# Editing a nanobody against proteasome assembly chaperone 4

Let's begin with the surface our nanobody covered: a stretch of beta strands on proteasome assembly chaperone 4 from Clupeocephala, together with a neighboring loop and parts of the target's amino-terminal region.

Here was the target: MNMENGACSGQSAVEAIGVHDFSEKLLEQVVHFHVMKLTGGFFLWVGASPVLSNLAVSMNSKFDSMPLSTLVLGDSSDTTPNSLAQRLTKKTKKQVFVSYNLPVTDSNLTLLVENRIRKEMELHPDKF

And here was the starting binder: QVQLVESGGGLVQPGGSLRLSCAASGINLFLKLVGWYRQAPGKQRELVARSLLPPFTEYADSVKGRFTISRDNDKSTVYLQMNSLKPEDTAVYYCNIINLQKVFSGNAESWGQGTQVTVSS

In silico complex, binder last:
């Protein structure tokens, strides 16, 4: 799926360092991943179609070993975007924006998704 | 604090079109969650459309295929193109911007004052 249709203008004045798209079939579902590298962080979108169901933001804390994280958009009973953003910030020490847009989620799919993201970070660290 | 100014509302016949603008003068729209909300008399404010980065958008079911959110980063302006308007679209429309870089420090969210859209024969 091409997630860049409609964005025909150039990079923004602030920071769009690069875009990295990949996909994988996980538990009978094709999952698409969109990563936009930013100065000091990255945006990660995960889903099957290009919707924006939720958005979490995480950053390092000066006071706690666990990163700060907040859900800007979405259902507060769904902890997945917050938890994923927090863990990725802990791993990378970067500000992370996560939108998690899979319509049905169990804990097995969520684990596979996170493992796939971590694999991609190992394979292409410059994209994050 | 961002100042948001909506314009482009008015009276239109059913089937007509309007384009709303939200001027966010002096700011870069990158990493801003932008949206349009509306409130009809006696109803709660509801989401119409929102966008973070193209193509990642969300539309209310009632407006899908008829309304399009867009932005012009050079003009710091968010748009809502409204086509095939219906009487049910009559409401005050509000622009909303959330600065994702300020969500932990407060004052991340800004609202405009609203612009009236009336769809009537």
């Amino acid at each position: 799926m091409n997630m860049e249709n409609g964005a025909c203008s150039g990079q923004s004045a602030v920071e769009a360092i690069g875009v990295h798209d990949f996909s994988e079939k996980l538990l009978e579902q094709v999952v698409h991943f969109h990563v936009m590298k930013l100065t000091g962080g990255f945006f990660l979108w995960v889903g099957a179609s290009p919707v924006l169901s939720n958005l979490a933001v995480s950053m390092n804390s000066k006071f706690d070993s666990m990163p700060l994280s907040t859900l800007v958009l979405g259902d507060s009973s769904d902890t997945t975007p917050n938890s994923l953003a927090q863990r990725l910030t802990k791993k990378t020490k970067k500000q992370v924006f996560v939108s998690y847009n899979l319509p049905v989620t169990d804990s097995n799919l969520t684990l596979l998704v996170e493992n796939r993201i971590r694999k991609e970070m190992e394979l292409h660290p410059d994209k994050f | 604090q961002v100042q948001l100014v909506e314009s482009g509302g008015g009276l239109v016949q059913p089937g007509g079109s309007l384009r709303l603008s939200c001027a966010a003068s002096g700011i870069n729209l990158f990493l801003k969650l932008v949206g349009w909300y509306r409130q009809a008399p006696g109803k709660q404010r509801e989401l119409v459309a929102r966008s973070l980065l193209p193509p990642f958008t969300e539309y209310a079911d009632s407006v899908k295929g008829r309304f399009t959110i867009s932005r012009d980063n050079d003009k710091s302006t968010v748009y809502l193109q409204m086509n095939s308007l219906k009487p049910e679209d009559t409401a005050v429309y509000y622009c909303n911007i959330i600065n994702l870089q300020k969500v932990f420090s407060g004052n991340a969210e800004s609202w405009g004052q609203g612009t009236q859209v009336t769809v009537s024969s």

Residues were numbered sequentially along each chain, with no antibody numbering scheme. However plausible they seem, all the structures and binding effects were computed rather than measured. Each trial edited the best design so far, which I'll call the template, and was compared with it.

## Trial 1: Valine in place of Pro55

Valine went in place of the binder's Pro55, a CDR2 residue that rested against the target's Met3 and Pro50.

The modelled interaction got weaker. Valine only grazed Pro50, and the binder's Leu53 lost contact with target Phe43. Proline's rigid ring may have held this turn in a shape that helped its neighbors too.

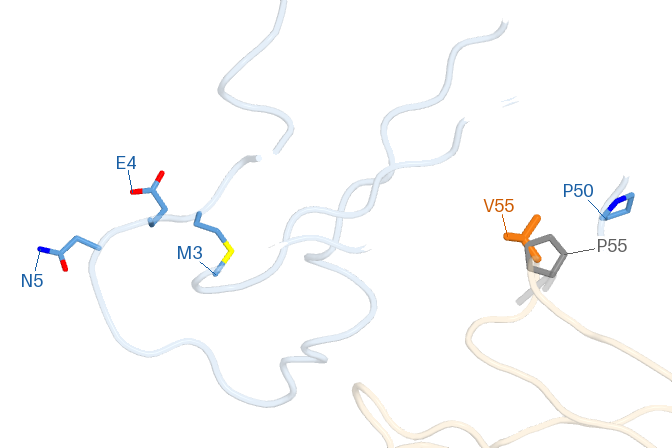
Valine (new, orange) is shown in place of Pro55 (old, gray), with target residues in blue, including Met3 and Pro50. Only one of the repeated predictions is pictured each time, with dashes for its possible hydrogen bonds; the description keeps to bonds found in a majority of the models.

## Trial 2: Proline in place of Phe104

Over in CDR3, proline went in place of Phe104, whose ring lay across the target's strands at Val57, Met59, Leu68, Ser69 and Thr70.

This design came out far behind in the prediction. No reliable pose emerged, so there were no new contacts to inspect. Proline removed a broad nonpolar surface and restricted the backbone, and either could have mattered.

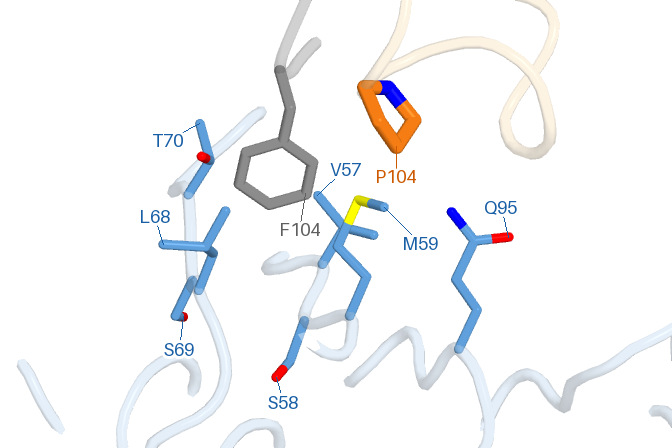
Proline in place of Phe104 is shown near target Val57, Met59, Leu68 and Thr70.

## Trial 3: Leucine in place of Phe104

What about leucine in place of Phe104, facing that same patch of strands?

It was predicted to weaken binding, though less than proline. Leucine kept most of the ring's partners but missed target Leu68. A smaller hydrophobic side chain apparently did only part of the job, and phenylalanine stayed.

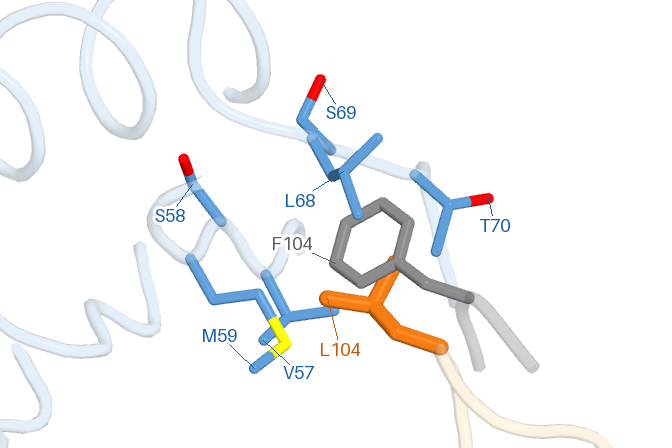
Leucine in place of Phe104 appears with target Val57, Met59, Leu68, Ser69 and Thr70.

## Trial 4: Isoleucine in place of Asn28, valine in place of Phe56

These edits came together. Asn28, in CDR1, had no lasting contact with the target, while Phe56, in CDR2, sat among the target's Met3, His34, Phe43, Trp45 and Pro50.

The calculation strongly disfavored the pair and could not place the binder with confidence. Taking a ring out of such aromatic surroundings seemed the likelier cause, but neither edit was tested alone.

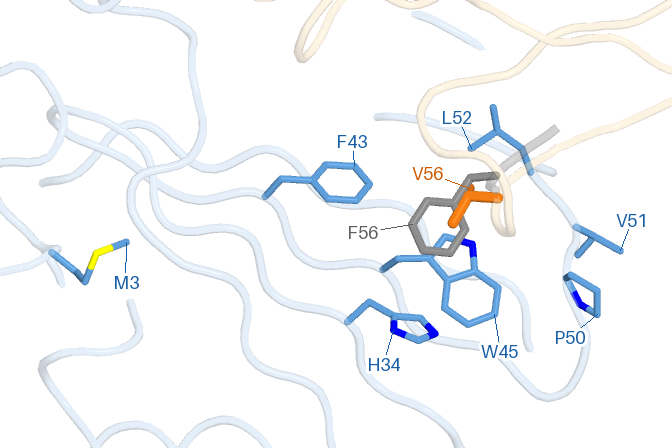
Valine in place of Phe56 is drawn with target Met3, His34, Phe43, Trp45 and Pro50.

## Trial 5: Isoleucine in place of Asn28, phenylalanine in place of Arg50

Isoleucine in place of Asn28 returned, now with phenylalanine in place of Arg50, a CDR2 residue that touched target Leu73.

This variant was predicted to bind worse. Ile28 found no steady partner, Phe50 still touched Leu73, and the binder's Leu52 gained contact with the target's own Leu52. Those contacts didn't explain the result, although losing arginine's polar tip may have contributed.

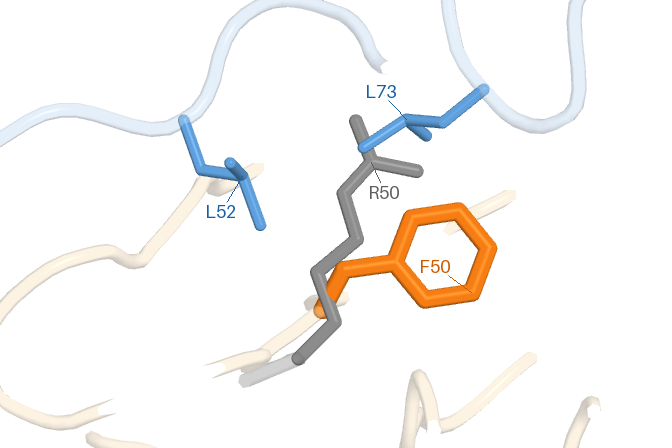
Phenylalanine in place of Arg50 is shown beside target Leu52 and Leu73.

## Trial 6: Tyrosine in place of Leu53

Tyrosine went in place of Leu53, in CDR2, which leaned on the target's Met36 and Phe43.

The edit was predicted to strengthen binding, and it entered the template. Tyrosine kept those partners and also reached target His34, lying against it and hydrogen bonding to it. Elsewhere, binder Arg50 gained a hydrogen bond to the backbone of target Leu52, while binder Leu52 lost touch with target Leu55. A ring with a polar tip probably suited this greasy patch bordered by a histidine.

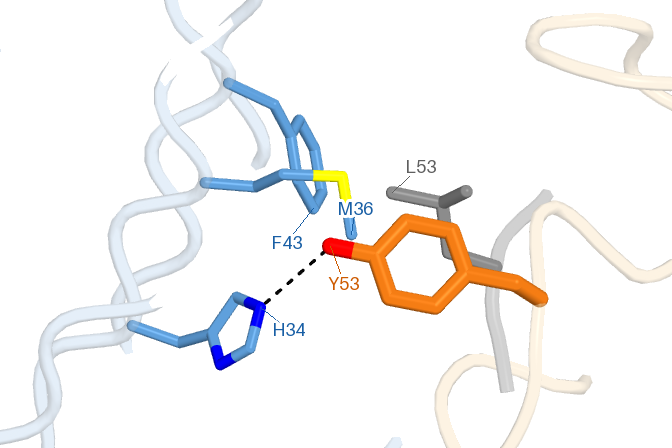
Tyrosine in place of Leu53 appears with target His34, Met36 and Phe43.

## Trial 7: Tyrosines in place of Arg50 and Pro55

Both edits fell in CDR2. Arg50 had its hydrogen bond to target Leu52 and its contact with Leu73, and Pro55 touched target Pro50.

The modelled interaction got much weaker, and the binder shifted. Tyr50 kept arginine's contacts, Tyr55 met target Met36, and new contacts formed with target Val51 and Leu52. But binder Tyr53 lost Met36 and its hydrogen bond to His34, and binder Leu33 lost Leu73. The added bulk may have displaced Tyr53, though I couldn't pin that on either edit.

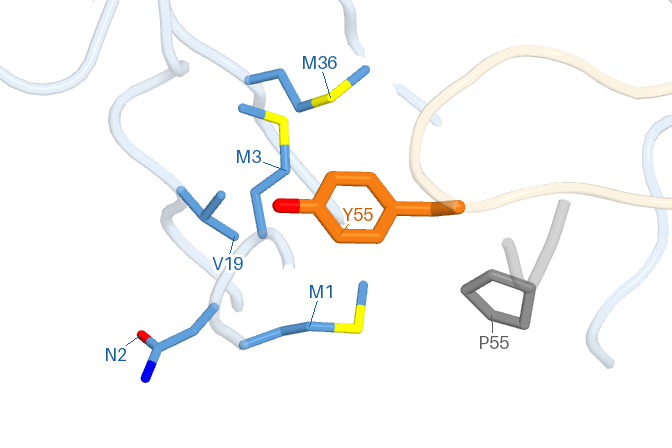
Tyrosine in place of Pro55 is shown near target Met3 and Met36, with the old binder laid onto the new pose.

## Trial 8: Leucine in place of Gln101

In CDR3, leucine went in place of Gln101, which touched Val14 in the target's amino-terminal region.

Leucine came out ahead in the prediction and was carried forward. It still touched Val14, plausibly a better partner for a nonpolar side chain than for an amide. Meanwhile, at target Leu52, binder Glu58 gained a contact and Arg50 lost its hydrogen bond.

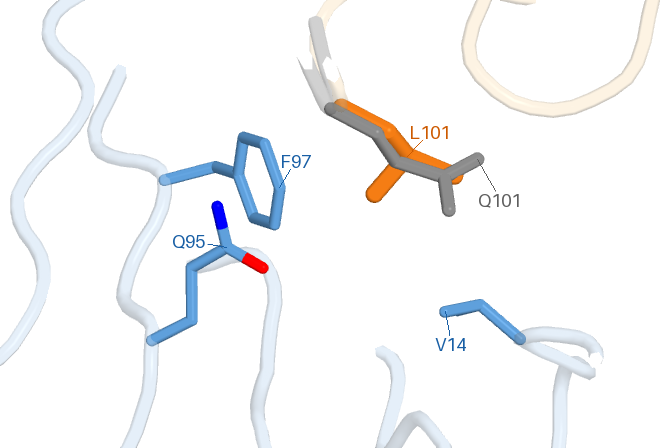
Leucine in place of Gln101 is drawn with target Val14, Gln95 and Phe97.

## Trial 9: Glutamine in place of Ser105

Farther along CDR3, glutamine went in place of Ser105, which had no regular partner on the target.

Predicted binding was essentially unchanged, and the template kept serine. Glutamine found no partner either, although binder Arg50 gained a hydrogen bond to the backbone of target Ser53. Position 105 seemed to contribute little directly.

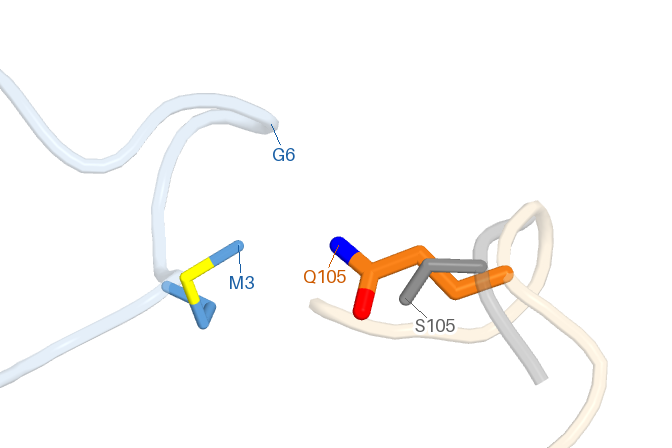
Glutamine in place of Ser105 appears with target Met3 and Gly6.

## Trial 10: Lysine in place of Tyr53

Back in CDR2, lysine went in place of Tyr53, which hydrogen bonded to target His34 and lay against His34, Met36 and Phe43.

The calculation disfavored it. Lysine kept a hydrogen bond to His34 and contact with Met36, but lost the close fit against His34 and Phe43. The binder's Phe56, Glu58 and Leu101 also let go of target Phe43, Leu52 and Val14, respectively. The hydrogen bond alone apparently couldn't stand in for the ring.

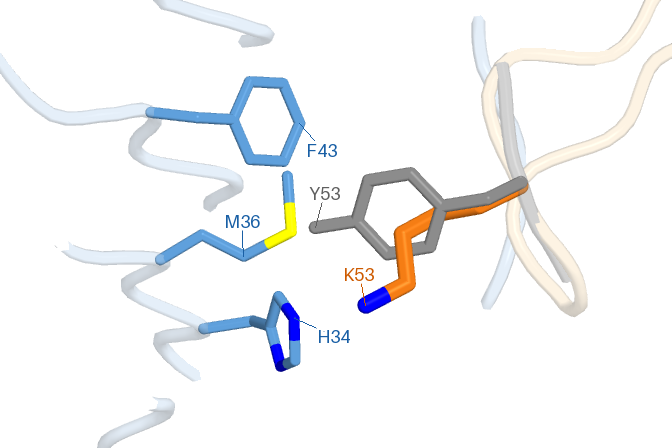
Lysine in place of Tyr53 is shown with target His34, Met36 and Phe43.

## Trial 11: Isoleucines in place of Phe30 and Tyr53

Phe30, in CDR1, spanned the target's Val14, Glu15 and Ala16 and its strand residues Met36 and Leu38. Tyr53 still engaged His34, Met36 and Phe43. Both became isoleucine.

The design was predicted to bind worse. Ile30 merely brushed Val14, Ile53 kept Met36 and Phe43 but missed His34, and binder Glu58 lost target Leu52. New contacts elsewhere, with target Pro50, Leu55 and Phe97, apparently didn't compensate. Shorter reach at either position could have been responsible.

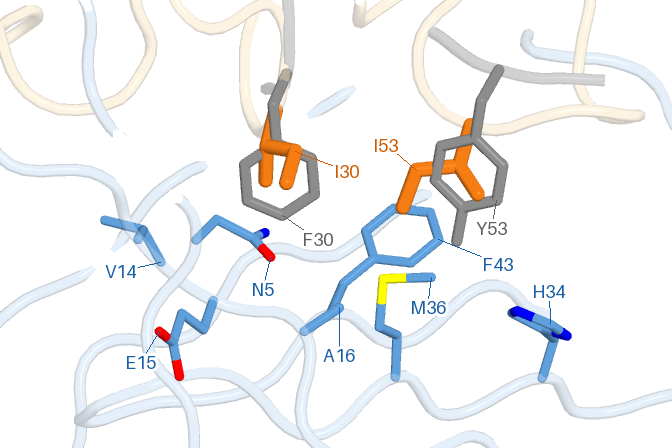
Isoleucines in place of Phe30 and Tyr53 appear with target Val14, Glu15, Ala16, His34, Met36 and Phe43.

## Trial 12: Isoleucine in place of Tyr53

Then came isoleucine in place of Tyr53 on its own, at the same patch beside target His34.

It came out far behind in the prediction. Again Met36 and Phe43 remained in contact and His34 was lost, which suggested that engaging the histidine mattered. Contacts with target Pro50 and Leu55 appeared, while binder Val103 lost target Val72. The contacts didn't clearly explain why this edit cost more alone than in the pair.

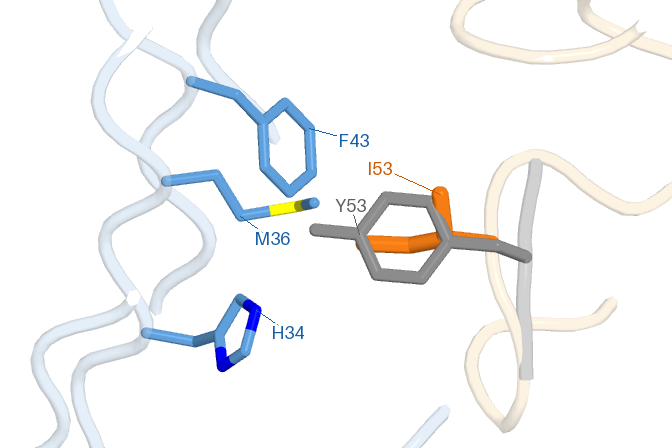
Isoleucine in place of Tyr53 is drawn with target His34, Met36 and Phe43.

## Trial 13: Asparagine in place of Phe30

Asparagine went in place of Phe30, the ring that bridged the target's loop around Val14 and its Met36 and Leu38.

The modelled interaction got weaker. Asparagine scarcely reached target Glu15, and binder Glu58 lost target Leu52. Like isoleucine here, it seemed too small to span the patch.

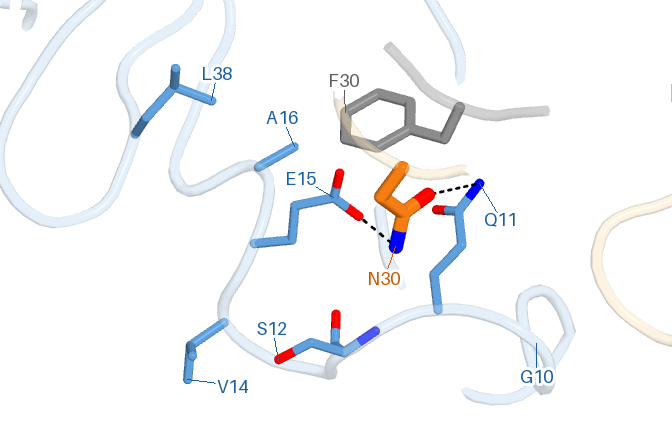
Asparagine in place of Phe30 is shown near target Val14, Glu15, Ala16 and Leu38.

## Trial 14: Lysine in place of Leu52, leucine in place of Phe56

These CDR2 residues shared a partner. The binder's Leu52 touched target Phe43, and its Phe56 touched His34, Phe43 and Trp45.

The pair was predicted to weaken binding greatly, leaving no trustworthy pose. A charge beside a nonpolar surface, the loss of the ring, or both might have been to blame.

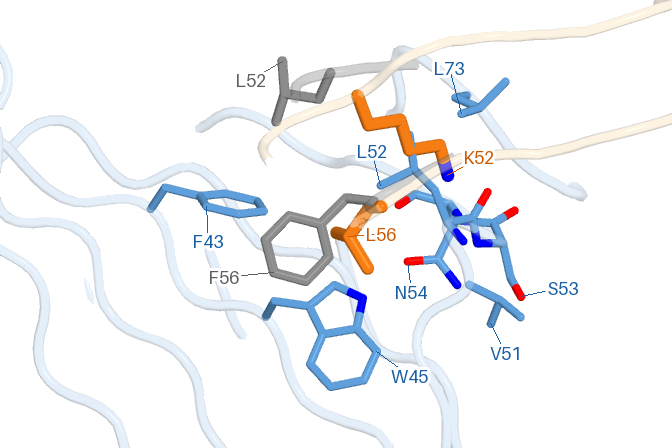
Lysine in place of Leu52 and leucine in place of Phe56 appear near target Phe43, Trp45 and Leu52, with the variant laid onto the template's pose.

## Trial 15: Isoleucine in place of Leu33, serine in place of Glu58

Leu33, in CDR1, rested on target Leu73, and Glu58, in CDR2, lay against target Leu52. They became isoleucine and serine, respectively.

The calculation favored the pair, and both were kept. Ile33 still touched Leu73. Ser58 hydrogen bonded to the backbone of target Leu52, and binder Arg50 gained hydrogen bonds to the backbone of target Leu52 and Ser53. Removing a nearby negative charge may have freed the arginine, but neither edit could be credited separately.

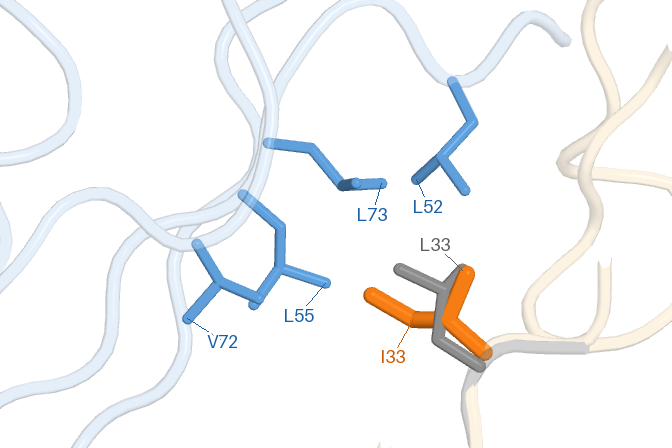
Isoleucine in place of Leu33 is shown with target Leu52, Leu55, Val72 and Leu73.

## What this target wanted from a binder

The best design carried Ile33, Tyr53, Ser58 and Leu101. It was predicted to bind far better than the starting nanobody, with a confidently modelled interface.

Its sequence was: QVQLVESGGGLVQPGGSLRLSCAASGINLFLKIVGWYRQAPGKQRELVARSLYPPFTSYADSVKGRFTISRDNDKSTVYLQMNSLKPEDTAVYYCNIINLLKVFSGNAESWGQGTQVTVSS

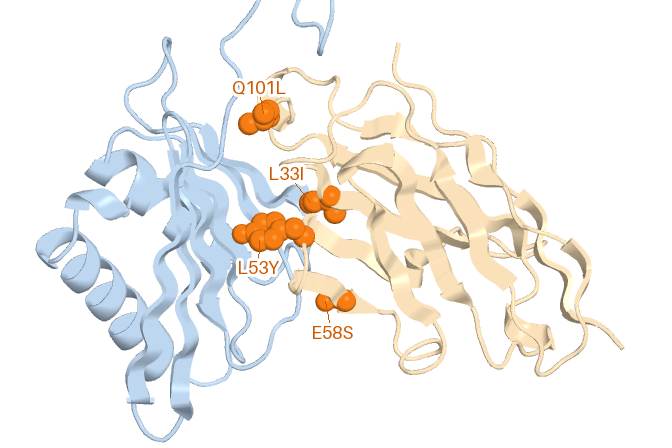
The whole final complex is shown with the target pale blue, the binder pale orange and the side chains that differ from the start as orange spheres.

So what should you take home? The predictions favored broad aromatic side chains over the target's largely nonpolar strands: binder Phe30 reaching from Val14 to Leu38, and binder Phe104 covering the patch around Val57 and Leu68. Binder Phe56, beside target Phe43 and Trp45, probably belonged with them, though it was never edited alone. At position 53 they favored tyrosine, which offered both a ring and a hydrogen bond to target His34.

They also favored nonpolar Leu101 against target Val14. With less certainty, since the evidence came from paired edits, they favored Arg50 and Ser58 as hydrogen bond donors to the target's loop backbone. The binder's Ile98, Leu100 and Val103 gathered around target Val72, and its Lys32 formed a salt bridge with target Glu4, but those positions went untested.

The predictions argued against trading the interface rings for smaller or more flexible side chains, replacing Pro55, or putting proline at 104. Even a hydrophobic replacement was disfavored when it no longer reached across its patch.